# A minibinder for Rouxiella enterobactin synthase component D

Target sequence: MMTPQKHATLDDFIVETEYGVIGDDADVRYLKVSFCTEAYREEDFARYAINKPDSLTRAVPKRKAEYLAGRYCCAALLRGFSVSSEVTTHQDRSPCWPQGMRGTISHGTVSDGYSQAMAIVTSRPQLCLGADIEVLNREVLREICETFTQPAEREYLQTLAIDLDFSLLLAFSAKESLFKALYPQVKTFFGFEYASVDSINTLNKTFVLRFNRDLNEVFTAGVKIKGSYAFDGKIIITIVVIDSLSPF

Starting binder: MDIDEAWELHEAAEAVGVNQPLTKVLAAYIMQYEQARNAYEEAGNPSPEIEEAYRKAERELKEVIRMALPAIYRQTGGNKLGFRFEDFN

Modelled complex:
């Protein structure tokens, strides 16, 4: 559950920021930014003191802007932990966190030229973190829902007294967050069929995912993973925090 | 299937801001296909289960691409992707 603590207006590229903690844990911190991709300039990497990796040299401005915004969030959060080391990128394109740190990065395009990015960072060695940002697009979700939900899952979602398009968006985003949380530990791809939405609580803004099959010796069929979300009617953010049995 | 073309489609769609769930679904199915193909090729003499997983992953990726191309084409103009859309219909 995102618990906001500070909101600020910044500049033409990073427009607004929201800082806070996850739940009541001061050692699990997030920074969310709104940024304007049309305001992105190549000088902004130097302006925010973020190294641009060689892999981005040929990337389009939108991709550079998204990377910069995400790494801005990471750098700002790491300073709060007295860490000056940067978050780099592994060969598999996942973030490479400084020793003793864990985190997750996400971004989403809200509208043409306007986006959000968020990082969550922690020094707690047992936590697995995943986060995802998505924008509600009712037509696309209906067109592709069979690619990320099981038939019985869709039947269940239809029985809920909540907007089916929202439920589908939540299902997609929750599974993205689950994958991000677990990938550093399992280090192999697992598809959407591995989990289903077990329940949604719109009062406290939580969800439960249930594994449909064994992923490993810890995450077996029937295991339930709780997560939280924030939804403003257009943008959803899902967060999965797992107290892992093994270090990351 | 040409895996490089599938990744190029994904990268092009992401660059122009095609709907995030759609591009993320595409990436997921590409990764599933890559993983199944690598397992098949590494086996040398793959079991029927490994071969079926590879063929199933290939069929699913093709279906996702076919489902996704109209939306991607609409959002990008088609020509920007460098792909032929002859399978649209």
């Amino acid at each position: 559950m995102m618990t906001p603590q500070k909101h600020a207006t910044l500049d033409d590229f990073i427009v607004e920021t929201e800082y806070g903690v996850i739940g009541d844990d001061a050692d699990v911190r997030y920074l969310k930014v709104s940024f304007c991709t049309e305001a992105y300039r190549e000088e902004d990497f130097a302006r925010y003191a973020i190294n641009k990796p060689d892999s981005l040299t040929r990337a389009v401005p939108k991709r550079k802007a998204e990377y910069l915004a995400g790494r801005y969030c990471c750098a700002a959060l790491l300073r709060g932990f007295s860490v000056s080391s940067e978050v780099t990128t592994h060969q598999d394109r996942s973030p490479c966190w400084p020793q003793g740190m864990r985190g997750t990065i996400s971004h989403g395009t809200v509208s043409d030229g306007y986006s959000q990015a968020m990082a969550i960072v922690t020094s707690r060695p047992q936590l697995c973190l995943g986060a995802d940002i998505e924008v509600l697009n009712r037509e696309v979700l209906r067109e592709i829902c069979e690619t990320f939900t099981q038939p019985a899952e869709r039947e269940y979602l239809q029985t809920l007294a909540i907007d089916l398009d929202f439920s589908l968006l939540l299902a997609f985003s929750a599974k993205e967050s689950l994958f991000k949380a677990l990938y550093p530990q399992v280090k192999t791809f697992f598809g959407f069929e591995y989990a289903s939405v077990d329940s949604i609580n719109t009062l406290n803004k939580t969800f439960v995912l249930r594994f449909n099959r064994d992923l490993n010796e810890v995450f077996t069929a029937g295991v339930k993973i709780k997560g939280s979300y924030a939804f403003d009617g257009k943008i959803i953010i899902t967060i999965v925090v797992i107290d892992s049995l093994s270090p990351f | 299937m040409d895996i490089d073309e599938a990744w190029e489609l994904h990268e092009a769609a992401e660059a122009v801001g095609v709907n995030q769930p759609l591009t993320k679904v595409l990436a997921a199915y590409i990764m599933q296909y890559e993983q199944a193909r690598n397992a098949y090729e590494e086996a040398g003499n793959p079991s029927p289960e490994i071969e079926e997983a590879y063929r199933k992953a290939e069929r699913e990726l093709k279906e996702v691409i076919r489902m996704a191309l109209p939306a991607i084409y609409r959002q990008t103009g088609g020509n920007k992707l460098g792909f032929r859309f002859e399978d649209f219909n």

Every structure here is computed, as is every judgment that an edit strengthens, weakens or preserves binding; nothing is measured.

## Across the binder's helices

Is the p.Glu5Lys variant predicted to bind more weakly than the starting design, or more strongly? More strongly, by prediction. This edit reverses a charge in binder helix 1, but neither side chain touches the target steadily, so contacts do not explain the gain. The variant becomes the parent sequence for the next step.

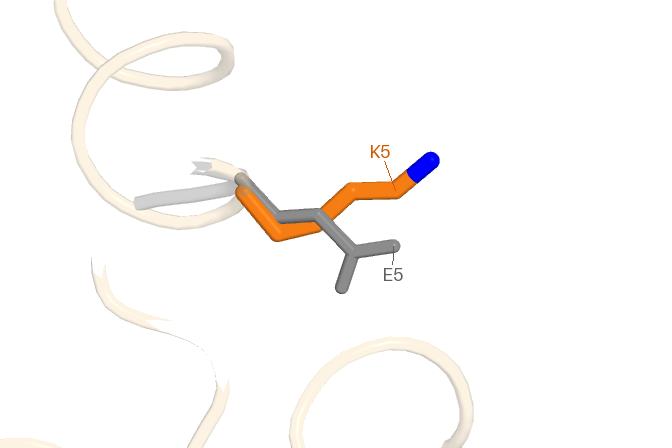
Close-up of p.Glu5Lys, with the old side chain gray and the new one orange; target residues, blue in these views, are too distant to appear here. In every panel, a dashed line is a polar contact in that particular model; the text counts only contacts that most of the models share.

What is the expected effect of p.Gln20Met, p.Gln32Met and p.Gln75Val together? They are expected to diminish binding, and are dropped. In binder helix 2, Gln20 hydrogen-bonds to target Glu134 and the backbone of His107, Thr109 and Ile133, whereas nonpolar methionine only grazes Glu134. Met32 keeps target Phe189 and adds Gly191, while Val75 loses a faint touch on target Val140. Binder Arg74 also loses its salt bridge to target Glu139. No single edit can be blamed.

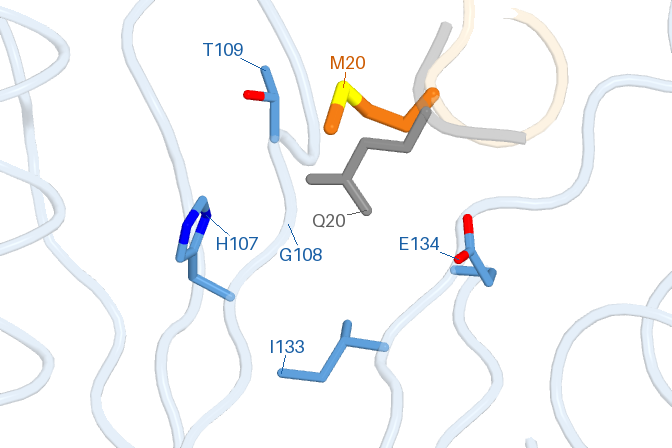
Position 20 under p.Gln20Met, beside target His107, Gly108, Thr109, Ile133 and Glu134.

Is p.Met67Leu likely to make the binder stickier? No, predicted binding is about unchanged, and Met67 stays. From binder helix 3, methionine rests against target Ile144 and Thr147; the shorter leucine reaches only Ile144. Binder Leu22 gains contact with Ile144 while some contacts elsewhere lapse, with little net effect.

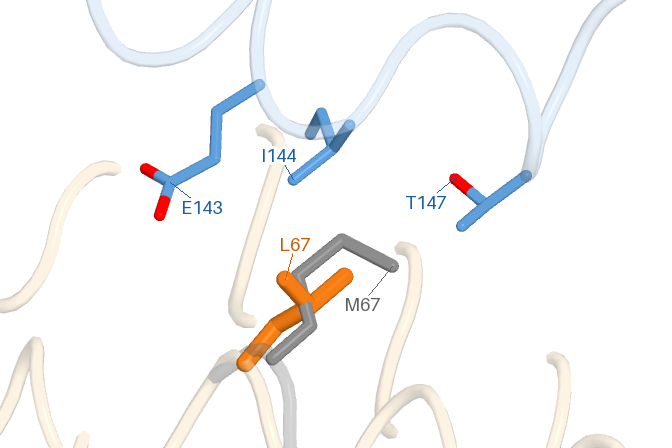
The p.Met67Leu site with target Glu143, Ile144 and Thr147.

Is p.Lys24Glu expected to improve, impair or maintain binding? It likely impairs it severely, and is discarded. Lys24, in binder helix 2, forms salt bridges with target Asp132 and Glu134 and lies against Phe172 and Glu176. With glutamate the binder adopts a different pose, leaving residue 24 near another acid, target Asp92. A negative charge is presumably repelled by the acidic patch that suits lysine.

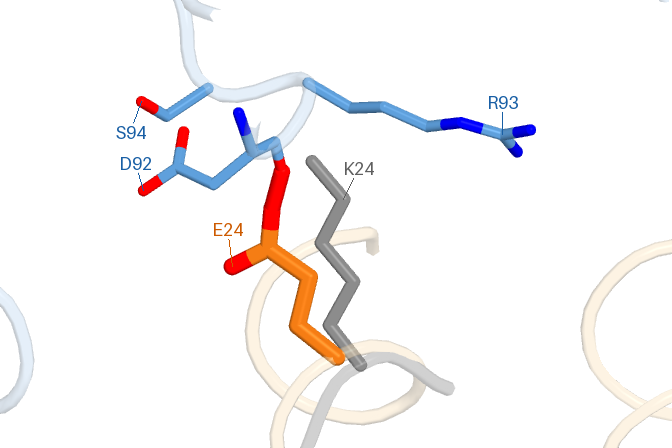
View of p.Lys24Glu near target Asp92, Arg93 and Ser94, with the old binder laid onto the new pose.

Would you expect p.Tyr29Leu, p.Met31Glu and p.Ala71Gly to destabilise the complex? Yes, the predicted loss is large, so the parent sequence stands. Binder Tyr29 packs against target Thr147 and hydrogen-bonds to its backbone, Met31 leans on target Phe189, and Ala71 brushes target Glu143. The variant cannot be placed reliably, so its contacts are unknown. Losing the hydroxyl, putting an acid by an aromatic ring or loosening helix 3 with glycine could each contribute.

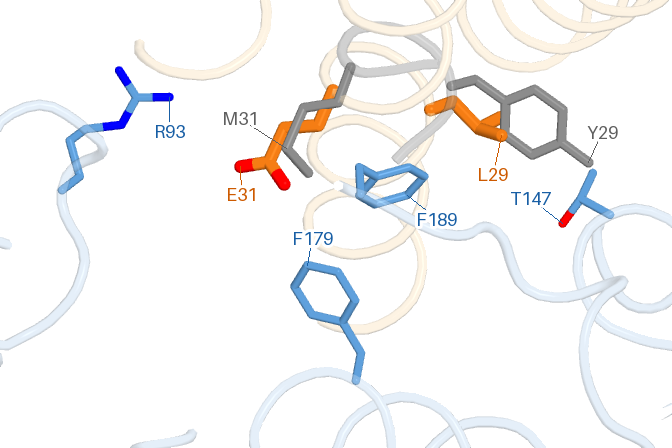
The sites of p.Tyr29Leu and p.Met31Glu, with target Arg93, Thr147, Phe179 and Phe189.

What is the verdict on p.Gln75Tyr? No real change in predicted binding, so it is not kept. Gln75, in binder helix 3, only skims target Val140, and the ring finds no steady partner. The position seems too peripheral for extra bulk to help.

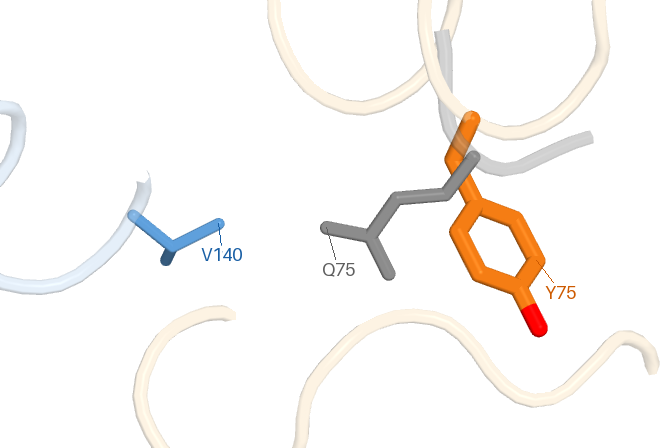
Close-up of p.Gln75Tyr and target Val140.

## Around the start of helix 2

Is a variant with p.Pro21Leu, p.Met31Arg and p.Pro70Asp predicted to bind more weakly than the parent sequence, or more strongly? More strongly, most likely, and it becomes the new parent sequence. Binder Pro21 sits against target Glu134, Leu141 and Phe172; leucine keeps these and extends to Val140. Arg31 lies on target Phe189 as methionine does, and position 70 has no steady contact either way. Better filling of a largely hydrophobic pocket is a plausible cause, though the edits are not tested separately.

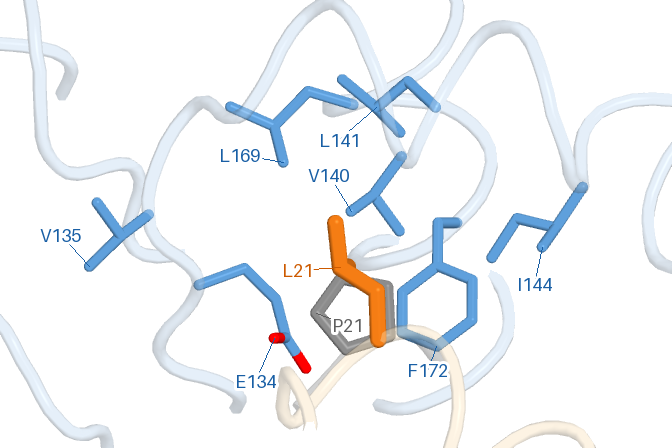
The p.Pro21Leu site among target Glu134, Val140, Leu141, Ile144, Leu169 and Phe172.

What should p.Glu11Pro, p.Leu21Phe and p.Lys24Arg do to binding? They are expected to weaken it, and none is retained. Pro11 gives up a slight contact with target Arg63 and may disturb binder helix 1. Phe21 additionally reaches target Asn137 and Leu169, and Arg24 preserves both salt bridges. However, binder Gln20 loses its hydrogen bonds and Val25 parts from target Phe172. The larger side chains may displace their neighbours, but the proline could also be responsible.

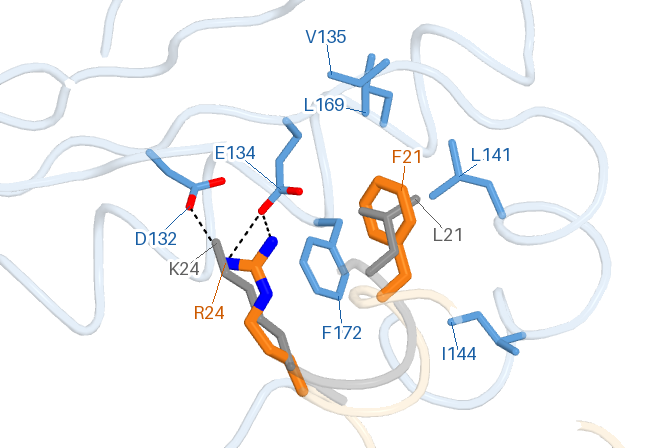
View of p.Leu21Phe and p.Lys24Arg with target Asp132, Glu134, Leu141, Leu169 and Phe172.

Is p.Leu21Trp likely to make the binder stickier? No, it is predicted to be far less sticky, and Leu21 stays. Tryptophan keeps leucine's partners, adds target Leu136, Asn137, Ile144 and Leu169, and hydrogen-bonds to Glu134. These additions do not explain a loss. One inference, consistent with the phenylalanine variant, is that a large ring crowds the pocket.

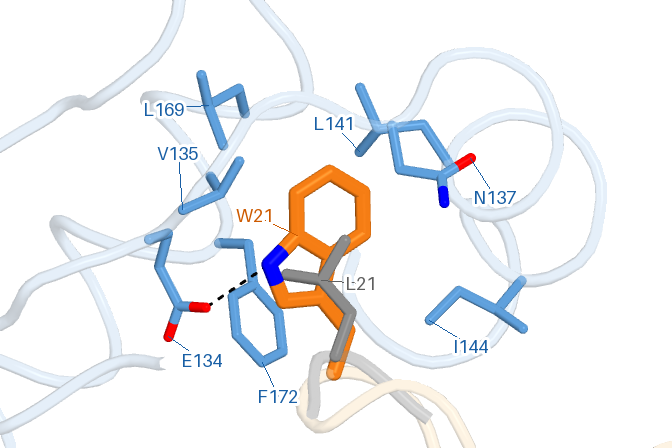
Close-up of p.Leu21Trp amid target Glu134, Asn137, Leu141, Ile144, Leu169 and Phe172.

Would p.Leu22Ala improve, impair or maintain predicted binding? It likely maintains it, and the parent sequence is unchanged. Both leucine and alanine only graze target Val140 and Ile144. Although next to the pocket residue, binder position 22 apparently contributes little.

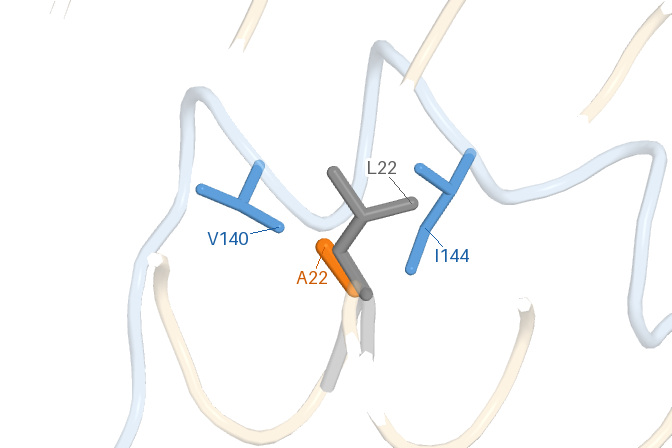
The p.Leu22Ala site opposite target Val140 and Ile144.

## The rim of the interface

Should p.Gln35Asp destabilise the complex? No, predicted stability stays about the same; Gln35 remains. Farther along binder helix 2, glutamine hydrogen-bonds to target Thr188 and the backbone of Phe189, while the shorter aspartate hardly reaches Phe189. Bonds at an exposed edge may be worth little because water can replace them.

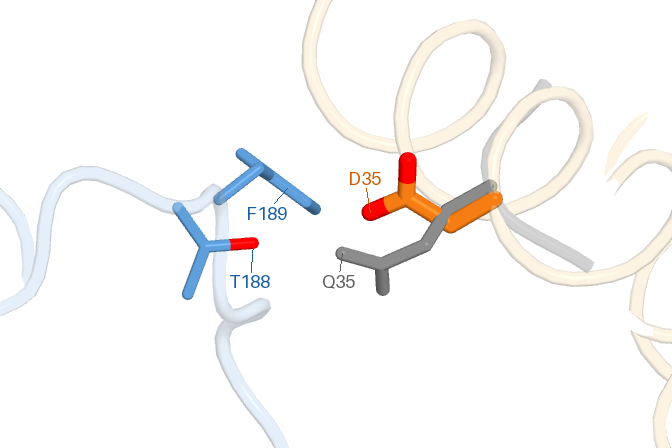
Close-up of p.Gln35Asp with target Thr188 and Phe189.

What is the verdict on p.Asn19Asp, p.Arg31Met and p.Lys80Arg? Predicted binding is essentially unaltered, so they are set aside. In the binder loop before helix 2, Asp19 keeps asparagine's contact with target Val140 and adds a hydrogen bond to Asn137. Met31 covers target Phe189 as arginine does, and loop position 80 has no steady partner with either residue. This hints, without proving, that Arg31 is not what drives the earlier gain.

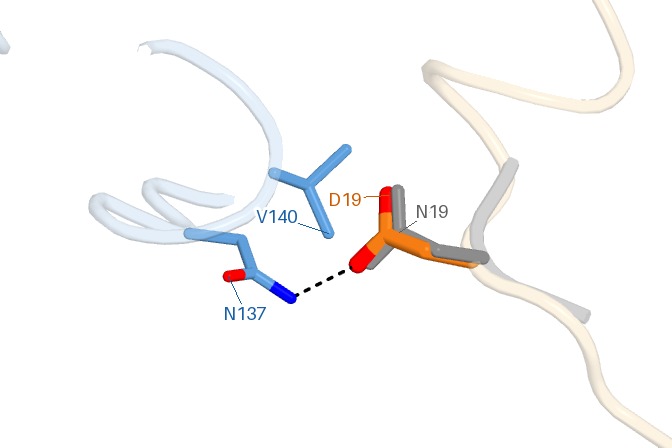
Position 19 under p.Asn19Asp, next to target Asn137 and Val140.

Would p.Leu22Ile, p.Gln35Arg and p.Arg74Tyr make predicted binding weaker or stronger? Probably neither, and the parent sequence stands. Binder Ile22 settles against target Val140. Arg35 keeps the hydrogen bond to the target's Phe189 backbone and trades Thr188 for Tyr194. Tyr74, in helix 3, loses arginine's salt bridge to target Glu143. Either these contacts matter little or their changes cancel.

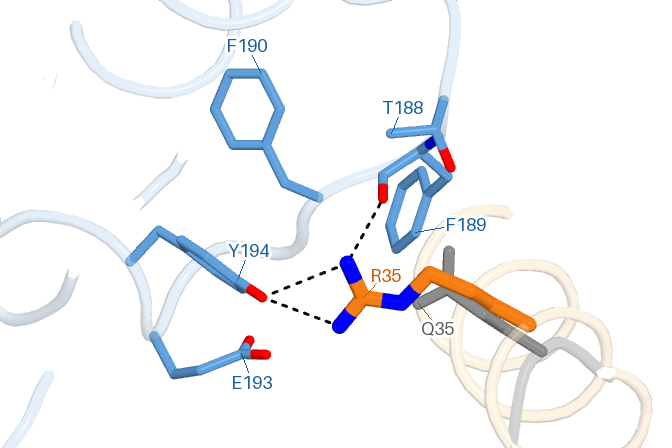
The p.Gln35Arg site with target Thr188, Phe189, Phe190, Glu193 and Tyr194.

What effect is expected from p.Gln20Asn? Little or none on predicted binding, so Gln20 is kept. The shorter amide loses the hydrogen bonds to target Glu134 and the Ile133 backbone and just brushes Thr109, while binder Lys24 gains packing against Glu134. Those bonds appear dispensable here, which cautions against blaming their loss for the earlier Met20 result.

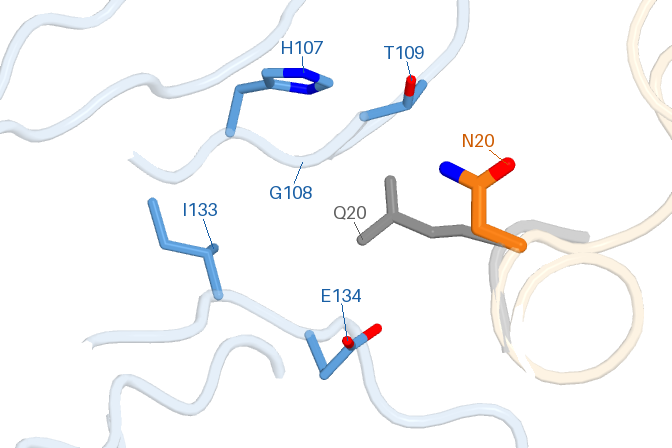
View of p.Gln20Asn facing target His107, Gly108, Thr109, Ile133 and Glu134.

## The middle of helix 2 and the preceding loop

Is p.Val25Ile likely to make the binder stickier? No, it is predicted to bind about equally, and is not adopted. Binder Val25 nestles against target Thr147, Phe172 and Phe192. Isoleucine keeps these and reaches Phe148, suggesting room for an extra methylene but little reward for it.

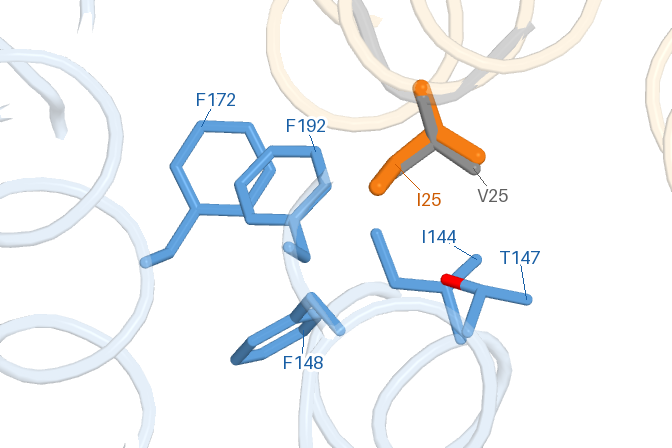
Close-up of p.Val25Ile among target Ile144, Thr147, Phe148, Phe172 and Phe192.

Is p.Val25Tyr expected to improve, impair or maintain binding? It likely impairs it greatly, and Val25 stays. Tyrosine contacts target Ile144 and hydrogen-bonds to Thr147, but leaves Phe172 and Phe192. Binder Ala28 loses target Phe192, and binder Tyr29 and Met67 stop packing against Thr147. Despite new contacts elsewhere, the ring seems too large for this site and probably shifts the helix.

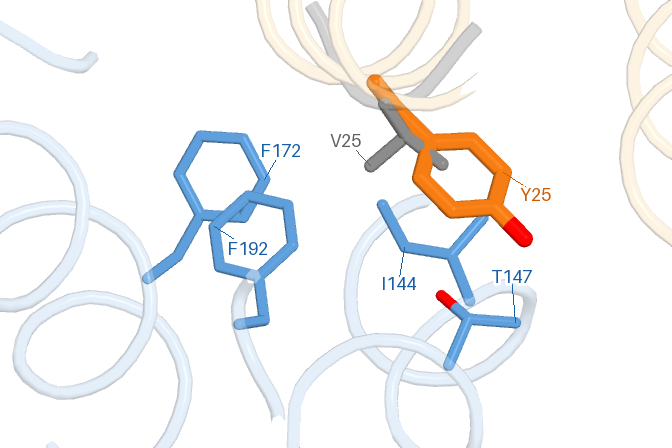
The p.Val25Tyr site with target Ile144, Thr147, Phe172 and Phe192.

Would you expect p.Asn19Gln to destabilise the complex? No, computed stability is about the same, and the edit is not kept. The longer amide retains target Val140 and adds Asn137. As with aspartate, reaching Asn137 from this binder loop brings no evident benefit.

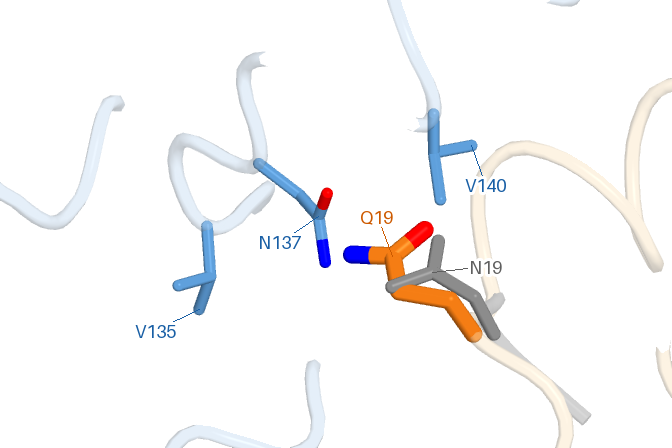
Close-up of p.Asn19Gln near target Val135, Asn137 and Val140.

## What this target wants from a binder

The best design carries p.Glu5Lys, p.Pro21Leu, p.Met31Arg and p.Pro70Asp. It has a confidently modelled interface and is predicted to bind far better than the starting design.

Final binder: MDIDKAWELHEAAEAVGVNQLLTKVLAAYIRQYEQARNAYEEAGNPSPEIEEAYRKAERELKEVIRMALDAIYRQTGGNKLGFRFEDFN

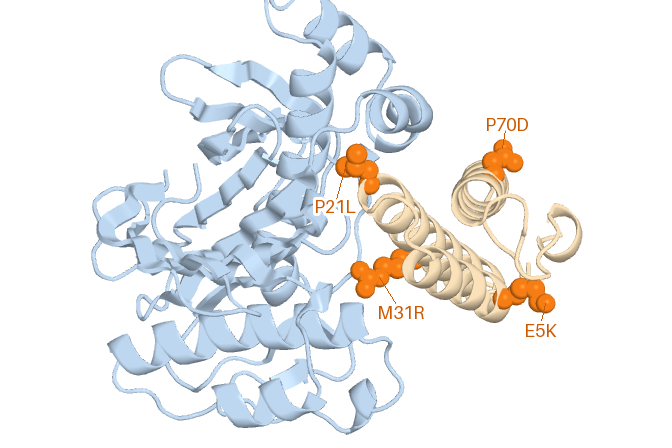
The whole final complex, with the target pale blue, the binder pale orange and side chains that differ from the start as orange spheres.

The predictions favor an interface carried by binder helix 2. Position 24 needs a positive side chain, with lysine best supported, facing target Asp132 and Glu134. Position 21 suits a medium aliphatic residue, leucine, against target Val140, Leu141 and Phe172. Position 25 suits valine or isoleucine against target Thr147, Phe172 and Phe192.

Binder Ala28, Tyr29 and a long side chain at 31 extend the contact over target Phe192, Thr147 and Phe189, although none is tested alone. Lysine is favored over glutamate at 5 for reasons the contacts leave open. Binder positions 19, 20, 22, 35, 67 and 75 each tolerate some substitution.

The predictions argue against an acid at 24 and large aromatic rings at 21 or 25. On this surface, matching charge and size appears to matter more than adding contacts or hydrogen bonds at the rim.